Substitutions in a minibinder against a Sporosarcina phage protein

The target is a conserved phage C-terminal domain-containing protein from Sporosarcina.

Target sequence: ELDVVSVIDYLNDKTTKQFNASSKATARLVTARLREGYSVFDCQKVIDTKAREWLDDPRWQKYLRPSTLFNATNFENYLEESRGIKSPASGPPKPFELDFSKGET

Starting binder sequence: SREERRRGLQEELAEVKEIRRKAQETLAILQALGRKAGGKYAPPIKYSKDFIETLSLWIEEVKDELRQLN

In silico complex, binder last:
Amino acid sequence: ELDVVSVIDYLNDKTTKQFNASSKATARLVTARLREGYSVFDCQKVIDTKAREWLDDPRWQKYLRPSTLFNATNFENYLEESRGIKSPASGPPKPFELDFSKGET
Amino acid sequence: SREERRRGLQEELAEVKEIRRKAQETLAILQALGRKAGGKYAPPIKYSKDFIETLSLWIEEVKDELRQLN
């Protein structure tokens, strides 16, 4: 509970947004990561890494939110990025595009 | 103001739902292609499912915030 508030306060401070730590959807996401053994510090590293990448990009800054950062799959990928284990994907999450004009498969 | 915040959240909810609807249409196309071509489409199918899950969680966050404004 206090750890969830700390994580969301850090996110709000870094992004100048106003996510609510008492939101059930938000609290579940952060609580699940903490329950899996990740620390508040791990959560902060994910926030720092993705804010560095997305905050100044008008297309992508909207993805700096708990639903993106703290779902299980994304969180693990972003934490590996923060540790230098995985290179960032080319941009924030987006739908696969059916673009036949590129000719790449 | 509370009313401006509510309107902004309602607009955000509508926008994210539309993005999810388009992603669901894309996933349906990818799944149809995957049935014909096998494993070639497994990676983009997985990415699409993961993206739709992210959007579904986003929608739930906005709904929670709207509930707290009532």
């Amino acid at each position: 509970e206090l750890d969830v508030v700390s994580v969301i306060d850090y996110l709000n401070d870094k992004t100048t947004k106003q996510f609510n730590a008492s939101s059930k959807a938000t609290a579940r996401l952060v609580t699940a990561r903490l329950r899996e053994g990740y620390s508040v510090f791990d959560c902060q590293k994910v926030i720092d890494t993705k804010a560095r990448e997305w905050l100044d990009d008008p297309r992508w800054q909207k993805y700096l939110r708990p639903s993106t950062l703290f779902n299980a799959t994304n969180f693990e990928n972003y934490l590996e990025e923060s540790r230098g284990i995985k290179s960032p994907a080319s941009g924030p999450p987006k739908p696969f595009e059916l673009d036949f004009s590129k000719g790449e498969t | 103001s509370r009313e401006e915040r509510r309107r902004g959240l309602q607009e955000e909810l509508a926008e994210v739902k539309e993005i999810r609807r388009k992603a669901q249409e894309t996933l349906a196309i990818l799944q149809a292609l995957g049935r014909k071509a096998g494993g070639k489409y497994a990676p983009p199918i997985k990415y699409s499912k993961d993206f739709i899950e992210t959007l579904s969680l986003w929608i739930e966050e906005v709904k929670d915030e709207l509930r707290q404004l009532n």

All structures and outcomes here are computed rather than measured, with each effect judged by comparing modelled interfaces.

The first design makes the substitution E61D in the binder's second helix. E61 forms a salt bridge with target R65, lies against P66 and S67, and hydrogen-bonds to S67, including its backbone. The change is predicted to be severely damaging. No reliable binding pose emerges. Aspartate keeps the charge but is one methylene shorter, and probably cannot reach all these partners together. The starting design remains the incumbent, the best so far.

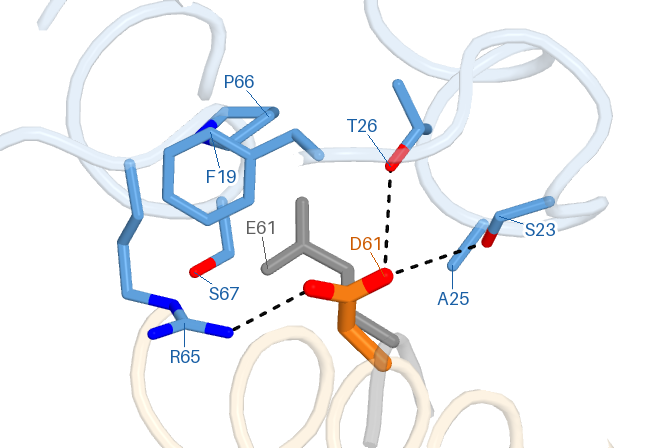
E61D near target R65, P66 and S67, with the old side chain gray, the new one orange and target residues blue. These views use one predicted model apiece and draw its polar contacts as dashes; the description keeps to bonds found in a majority of the models.

F51W enlarges a binder ring that rests on the target's P93, K94 and P95 loop. The substitution is predicted to be damaging and is dropped. Tryptophan keeps both prolines and reaches target Y63 but loses K94, suggesting that the double ring fits this stretch less well.

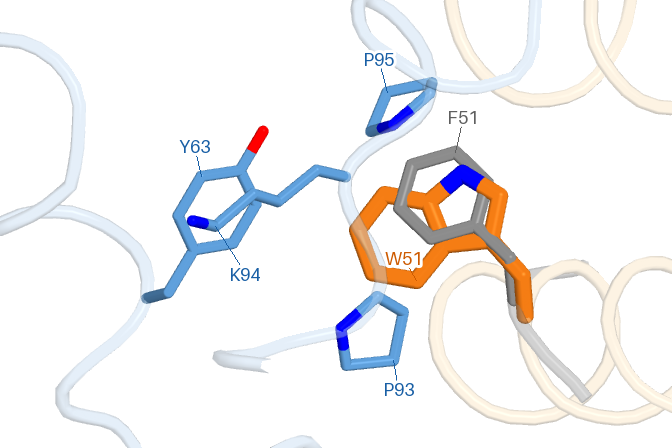
F51W with target Y63, P93, K94 and P95.

D64N neutralizes a binder aspartate that hydrogen-bonds to target S23 and the backbone of K24. Heavy damage is predicted, and D64 stays. Asparagine only grazes S23, and binder T54 and L57 also lose contacts, which new ones from binder Y47 and E65 do not offset. A carboxylate probably suits the exposed backbone NH groups at the start of this target helix better than an amide does.

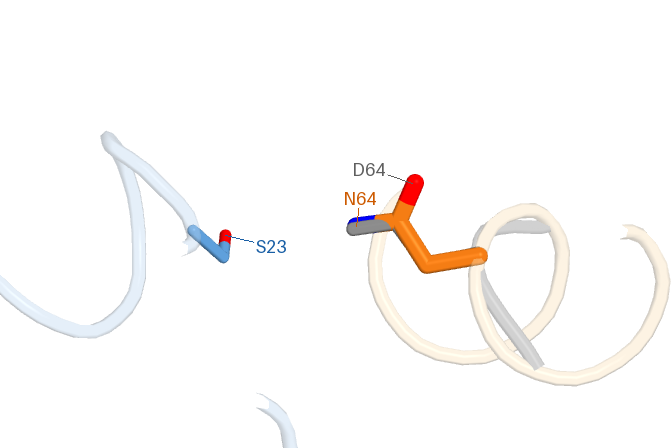
D64N beside target S23, with the old binder laid onto the new pose.

S48Y replaces a binder serine that just brushes target F96. This is predicted to be tolerated, without benefit, so the incumbent stands. Tyrosine only skims target L98 and F100, while binder Y47 gains target P93 and binder D64 loses its packing with target S23. The added bulk seems to find no snug site.

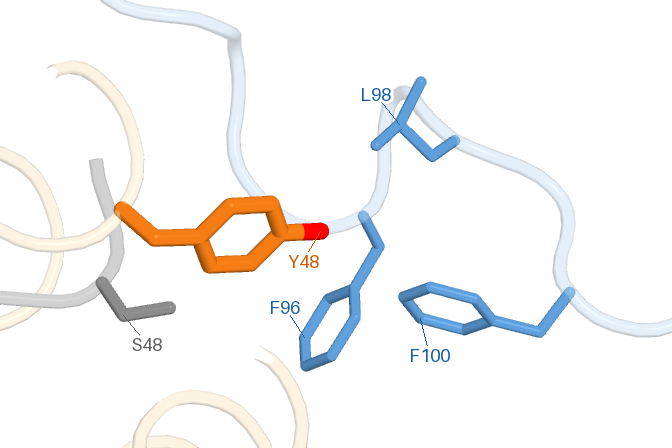
S48Y with target F96, L98 and F100.

Y47Q/L57W alters two binder positions. Y47 has no consistent partner, while L57 touches target L29, S67 and N71. Together the substitutions are predicted to be advantageous, and this design becomes the incumbent. Q47 hydrogen-bonds to the backbone of target K94 and lies against F96. W57 keeps L29 and S67 and exchanges N71 for A25 and R28. Either the new hydrogen bond or the broader cover of the target helix could help, and their shares cannot be separated.

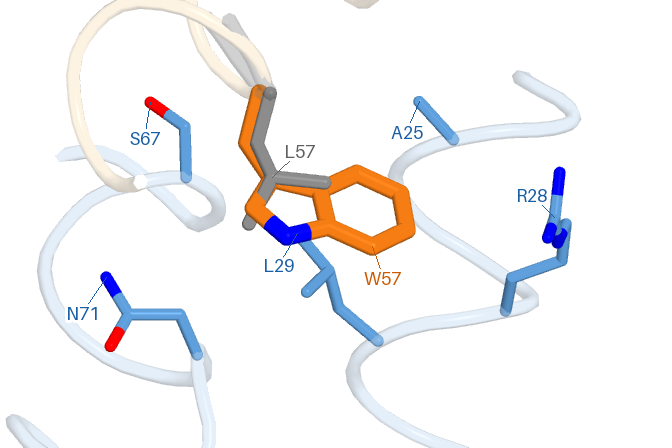
L57W among target A25, R28, L29, S67 and N71.

F51Y adds a hydroxyl to the binder ring lying along target P93, K94 and P95. The prediction is that it is tolerated, with no gain, and F51 is retained. Tyrosine touches the same residues. Unlike tryptophan, it preserves the single six-membered ring, which may be what this loop accommodates best.

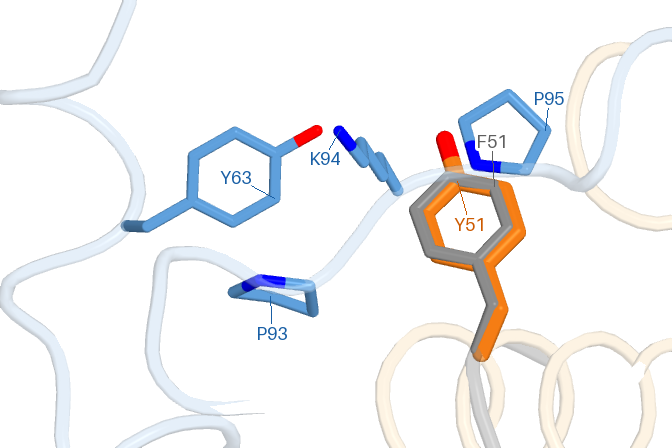
F51Y with target Y63, P93, K94 and P95.

L30K, in the binder's first helix, puts a charge in place of a leucine that contacts target F96 and L98. It is predicted to be highly damaging and is discarded. The model can no longer place the binder with confidence. A charged amine may be costly to hold beside these hydrophobic side chains.

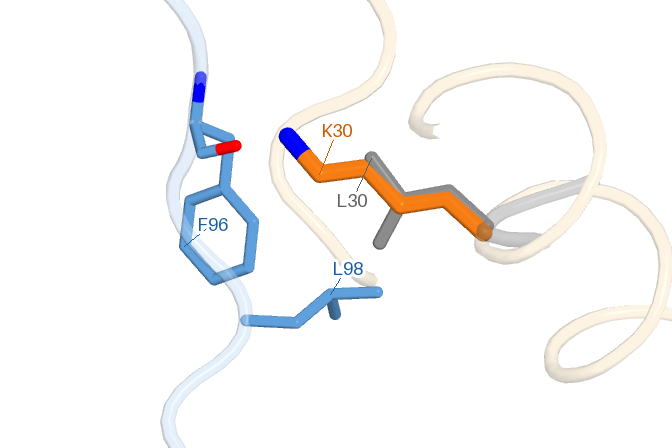
L30K near target F96 and L98, with the variant laid onto the earlier design's pose.

L30W/W58Y changes that same leucine along with binder W58, which lies against target K62, Y63 and R65. For this pair the predicted damage is severe, and neither substitution is kept. W30 has no stable partner and Y58 retains only R65. The binder shifts, making new contacts with target F96 and F100 but losing others from its I29, P44 and Q47. The smaller ring at 58, the bulk at 30, or both could be responsible.

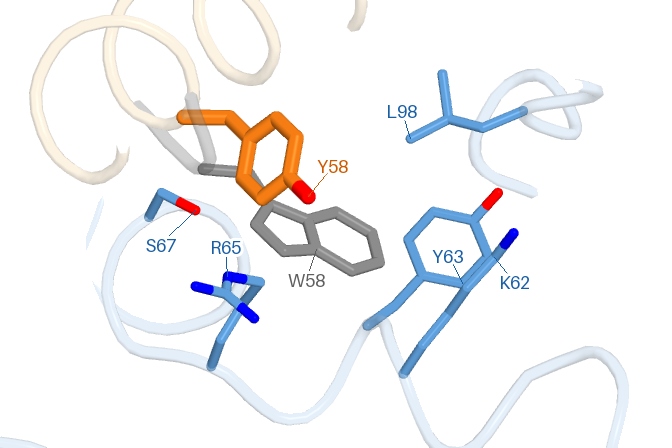
W58Y with target K62, Y63, R65, S67 and L98.

S48L offers a hydrophobic side chain where the binder's serine makes glancing contact with target F96. It is predicted to be tolerated, leaving the incumbent in place. Leucine finds no lasting partner, and binder I29, L30 and P44 lose contacts with target L98 or F96. That this costs so little suggests those peripheral contacts carry little weight.

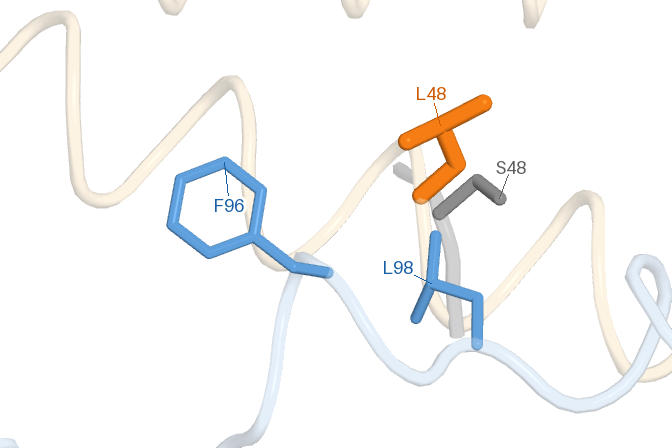
S48L near target F96 and L98.

E61D is now made in the incumbent carrying Q47 and W57, where the binder's glutamate still engages target R65, P66 and S67. It is predicted to be damaging, though less drastically than before, and E61 stays. Aspartate keeps the R65 salt bridge but hydrogen-bonds to target S23 and T26 in place of S67. Binder W57 loses target R28, while binder Q68 gains a bond to the backbone of target S22. Charge alone appears insufficient without the reach to S67.

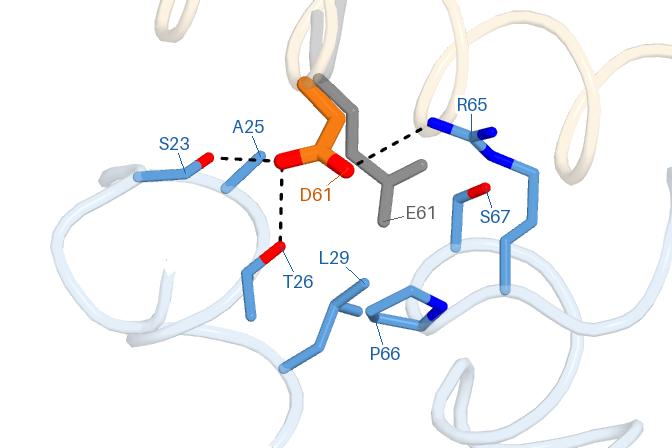
E61D with target S23, A25, T26, L29, R65, P66 and S67.

I29A/L30F changes neighbouring binder residues, of which I29 touches target L98 and L30 touches both F96 and L98. The pair is predicted to be tolerated but brings no improvement and is set aside. Neither new side chain holds a contact with the target. The earlier harm from lysine therefore probably reflects its charge more than the loss of leucine's packing.

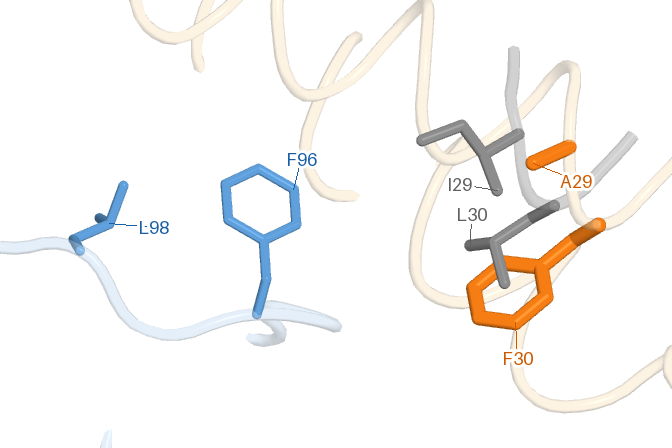
I29A/L30F near target F96 and L98.

L30Y places a polar aromatic at the binder position facing target F96 and L98. Again the change is predicted to be tolerated, and the incumbent is unchanged. Tyrosine makes no persistent contact, and binder I29, P44 and Q47 each lose an interaction with the target loop. The contacts do not explain why these losses have so little effect.

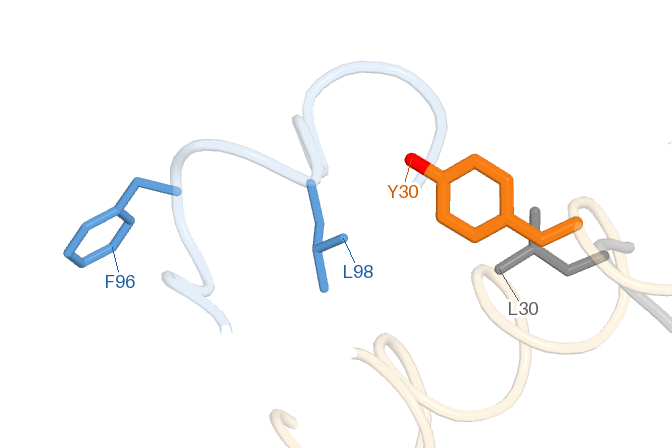
L30Y near target F96 and L98.

S48N puts an amide in place of the binder serine at the edge of target F96. The substitution is predicted to be advantageous and joins Q47 and W57 in a new incumbent. Asparagine rests against target P95 and hydrogen-bonds to the backbone of F96. It seems to offer the length and polarity needed to reach the loop's main chain, a bond that serine, tyrosine and leucine did not make.

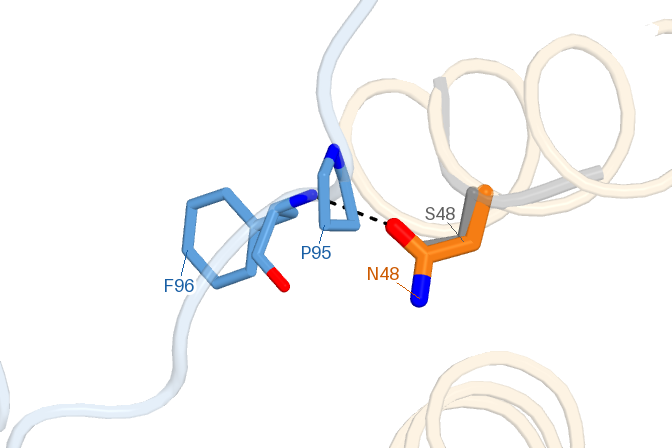
S48N with target P95 and F96.

I19K replaces a first-helix isoleucine of the binder that has no regular contact with the target. An advantage is predicted, and K19 is carried forward. The lysine sits near target K62, a like charge, and binder D50 loses contact with target T73. Neither observation accounts for the gain.

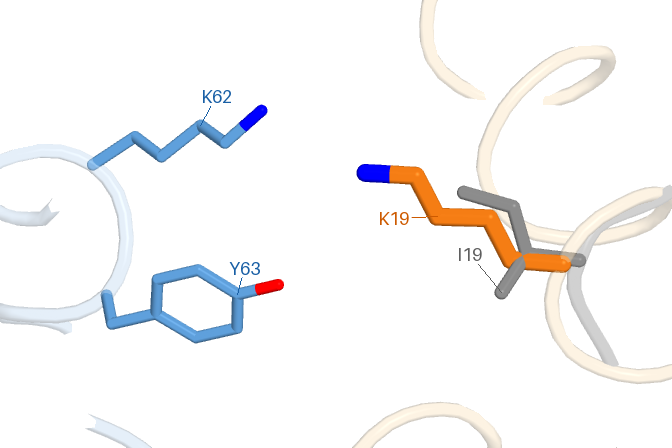
I19K near target K62 and Y63.

F51M exchanges the binder's ring on target P93, K94 and P95 for a flexible chain. This design is predicted to suffer plain damage, so F51 stays. Methionine keeps the prolines but loses K94, as tryptophan did. Binder Q47 also loses target F96 and its bond to the K94 backbone, and binder T26 loses target L98. A flat ring of the right size probably helps hold the loop in position.

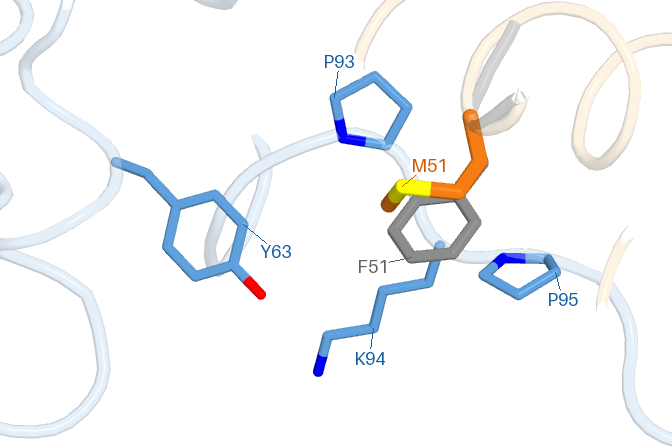
F51M with target Y63, P93, K94 and P95.

Q47Y/W57V restores the binder's original tyrosine at 47 and shrinks residue 57. In the incumbent, Q47 bonds to the backbone of target K94 and P95 and touches F96, while W57 covers target A25, R28, L29 and S67. The combination is predicted to be damaging and is not adopted. Y47 keeps the P95 bond and touches P95 and L98 but loses K94 and F96, and V57 loses R28. The pose shifts, and new interactions, including a salt bridge from binder K19 to target D99, do not compensate. Either substitution may be at fault.

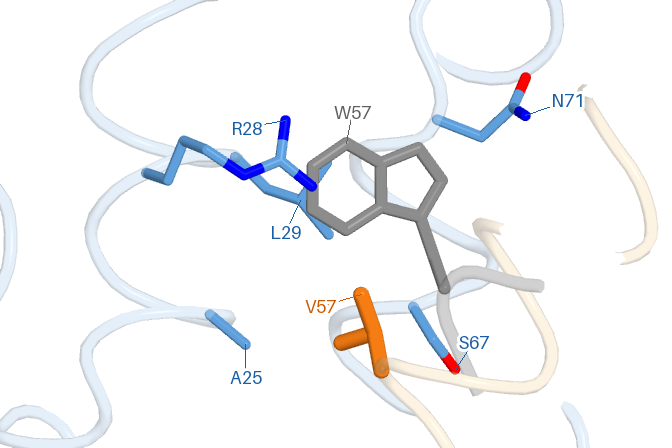
W57V among target A25, R28, L29, S67 and N71.

The best design overall carries I19K/Y47Q/S48N/L57W. It is predicted to be far better than the starting binder, with a confidently modelled interface.

Final binder sequence: SREERRRGLQEELAEVKEKRRKAQETLAILQALGRKAGGKYAPPIKQNKDFIETLSWWIEEVKDELRQLN

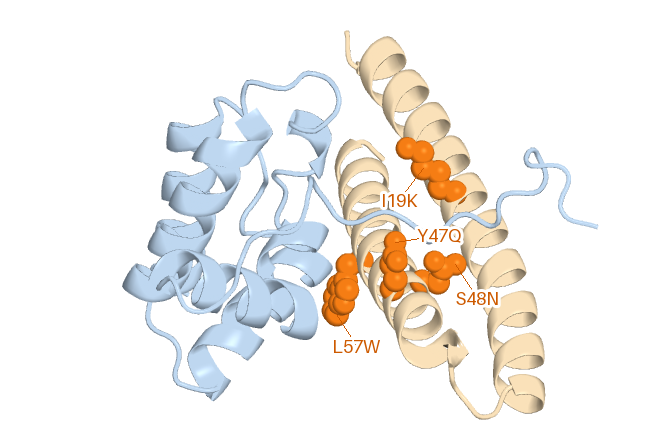
The whole final complex, with the target pale blue, the binder pale orange and side chains that differ from the start as orange spheres.

The predictions favor an interface carried mainly by the binder's second helix. They call for glutamate at 61, long enough to engage both target R65 and S67, and aspartate at 64, facing target S23 and the backbone that follows it. Along the target's P93 to F96 loop, they favor phenylalanine or tyrosine at binder position 51 and a backbone-bonding asparagine at 48. Glutamine at 47 and tryptophan at 57 are supported as a pair. Binder W58, against target K62, Y63 and R65, is prudent to keep, although it was never changed alone. Lysine at binder position 19 is favored for reasons the contacts leave unclear.

The predictions disfavor shortening binder E61, neutralizing D64, putting tryptophan or methionine at 51, placing lysine at 30, and the L30W/W58Y and Q47Y/W57V combinations. Larger hydrophobic side chains at 30 or 48 bring no predicted gain, so near target F96 the more promising choice is a polar side chain that can reach the backbone.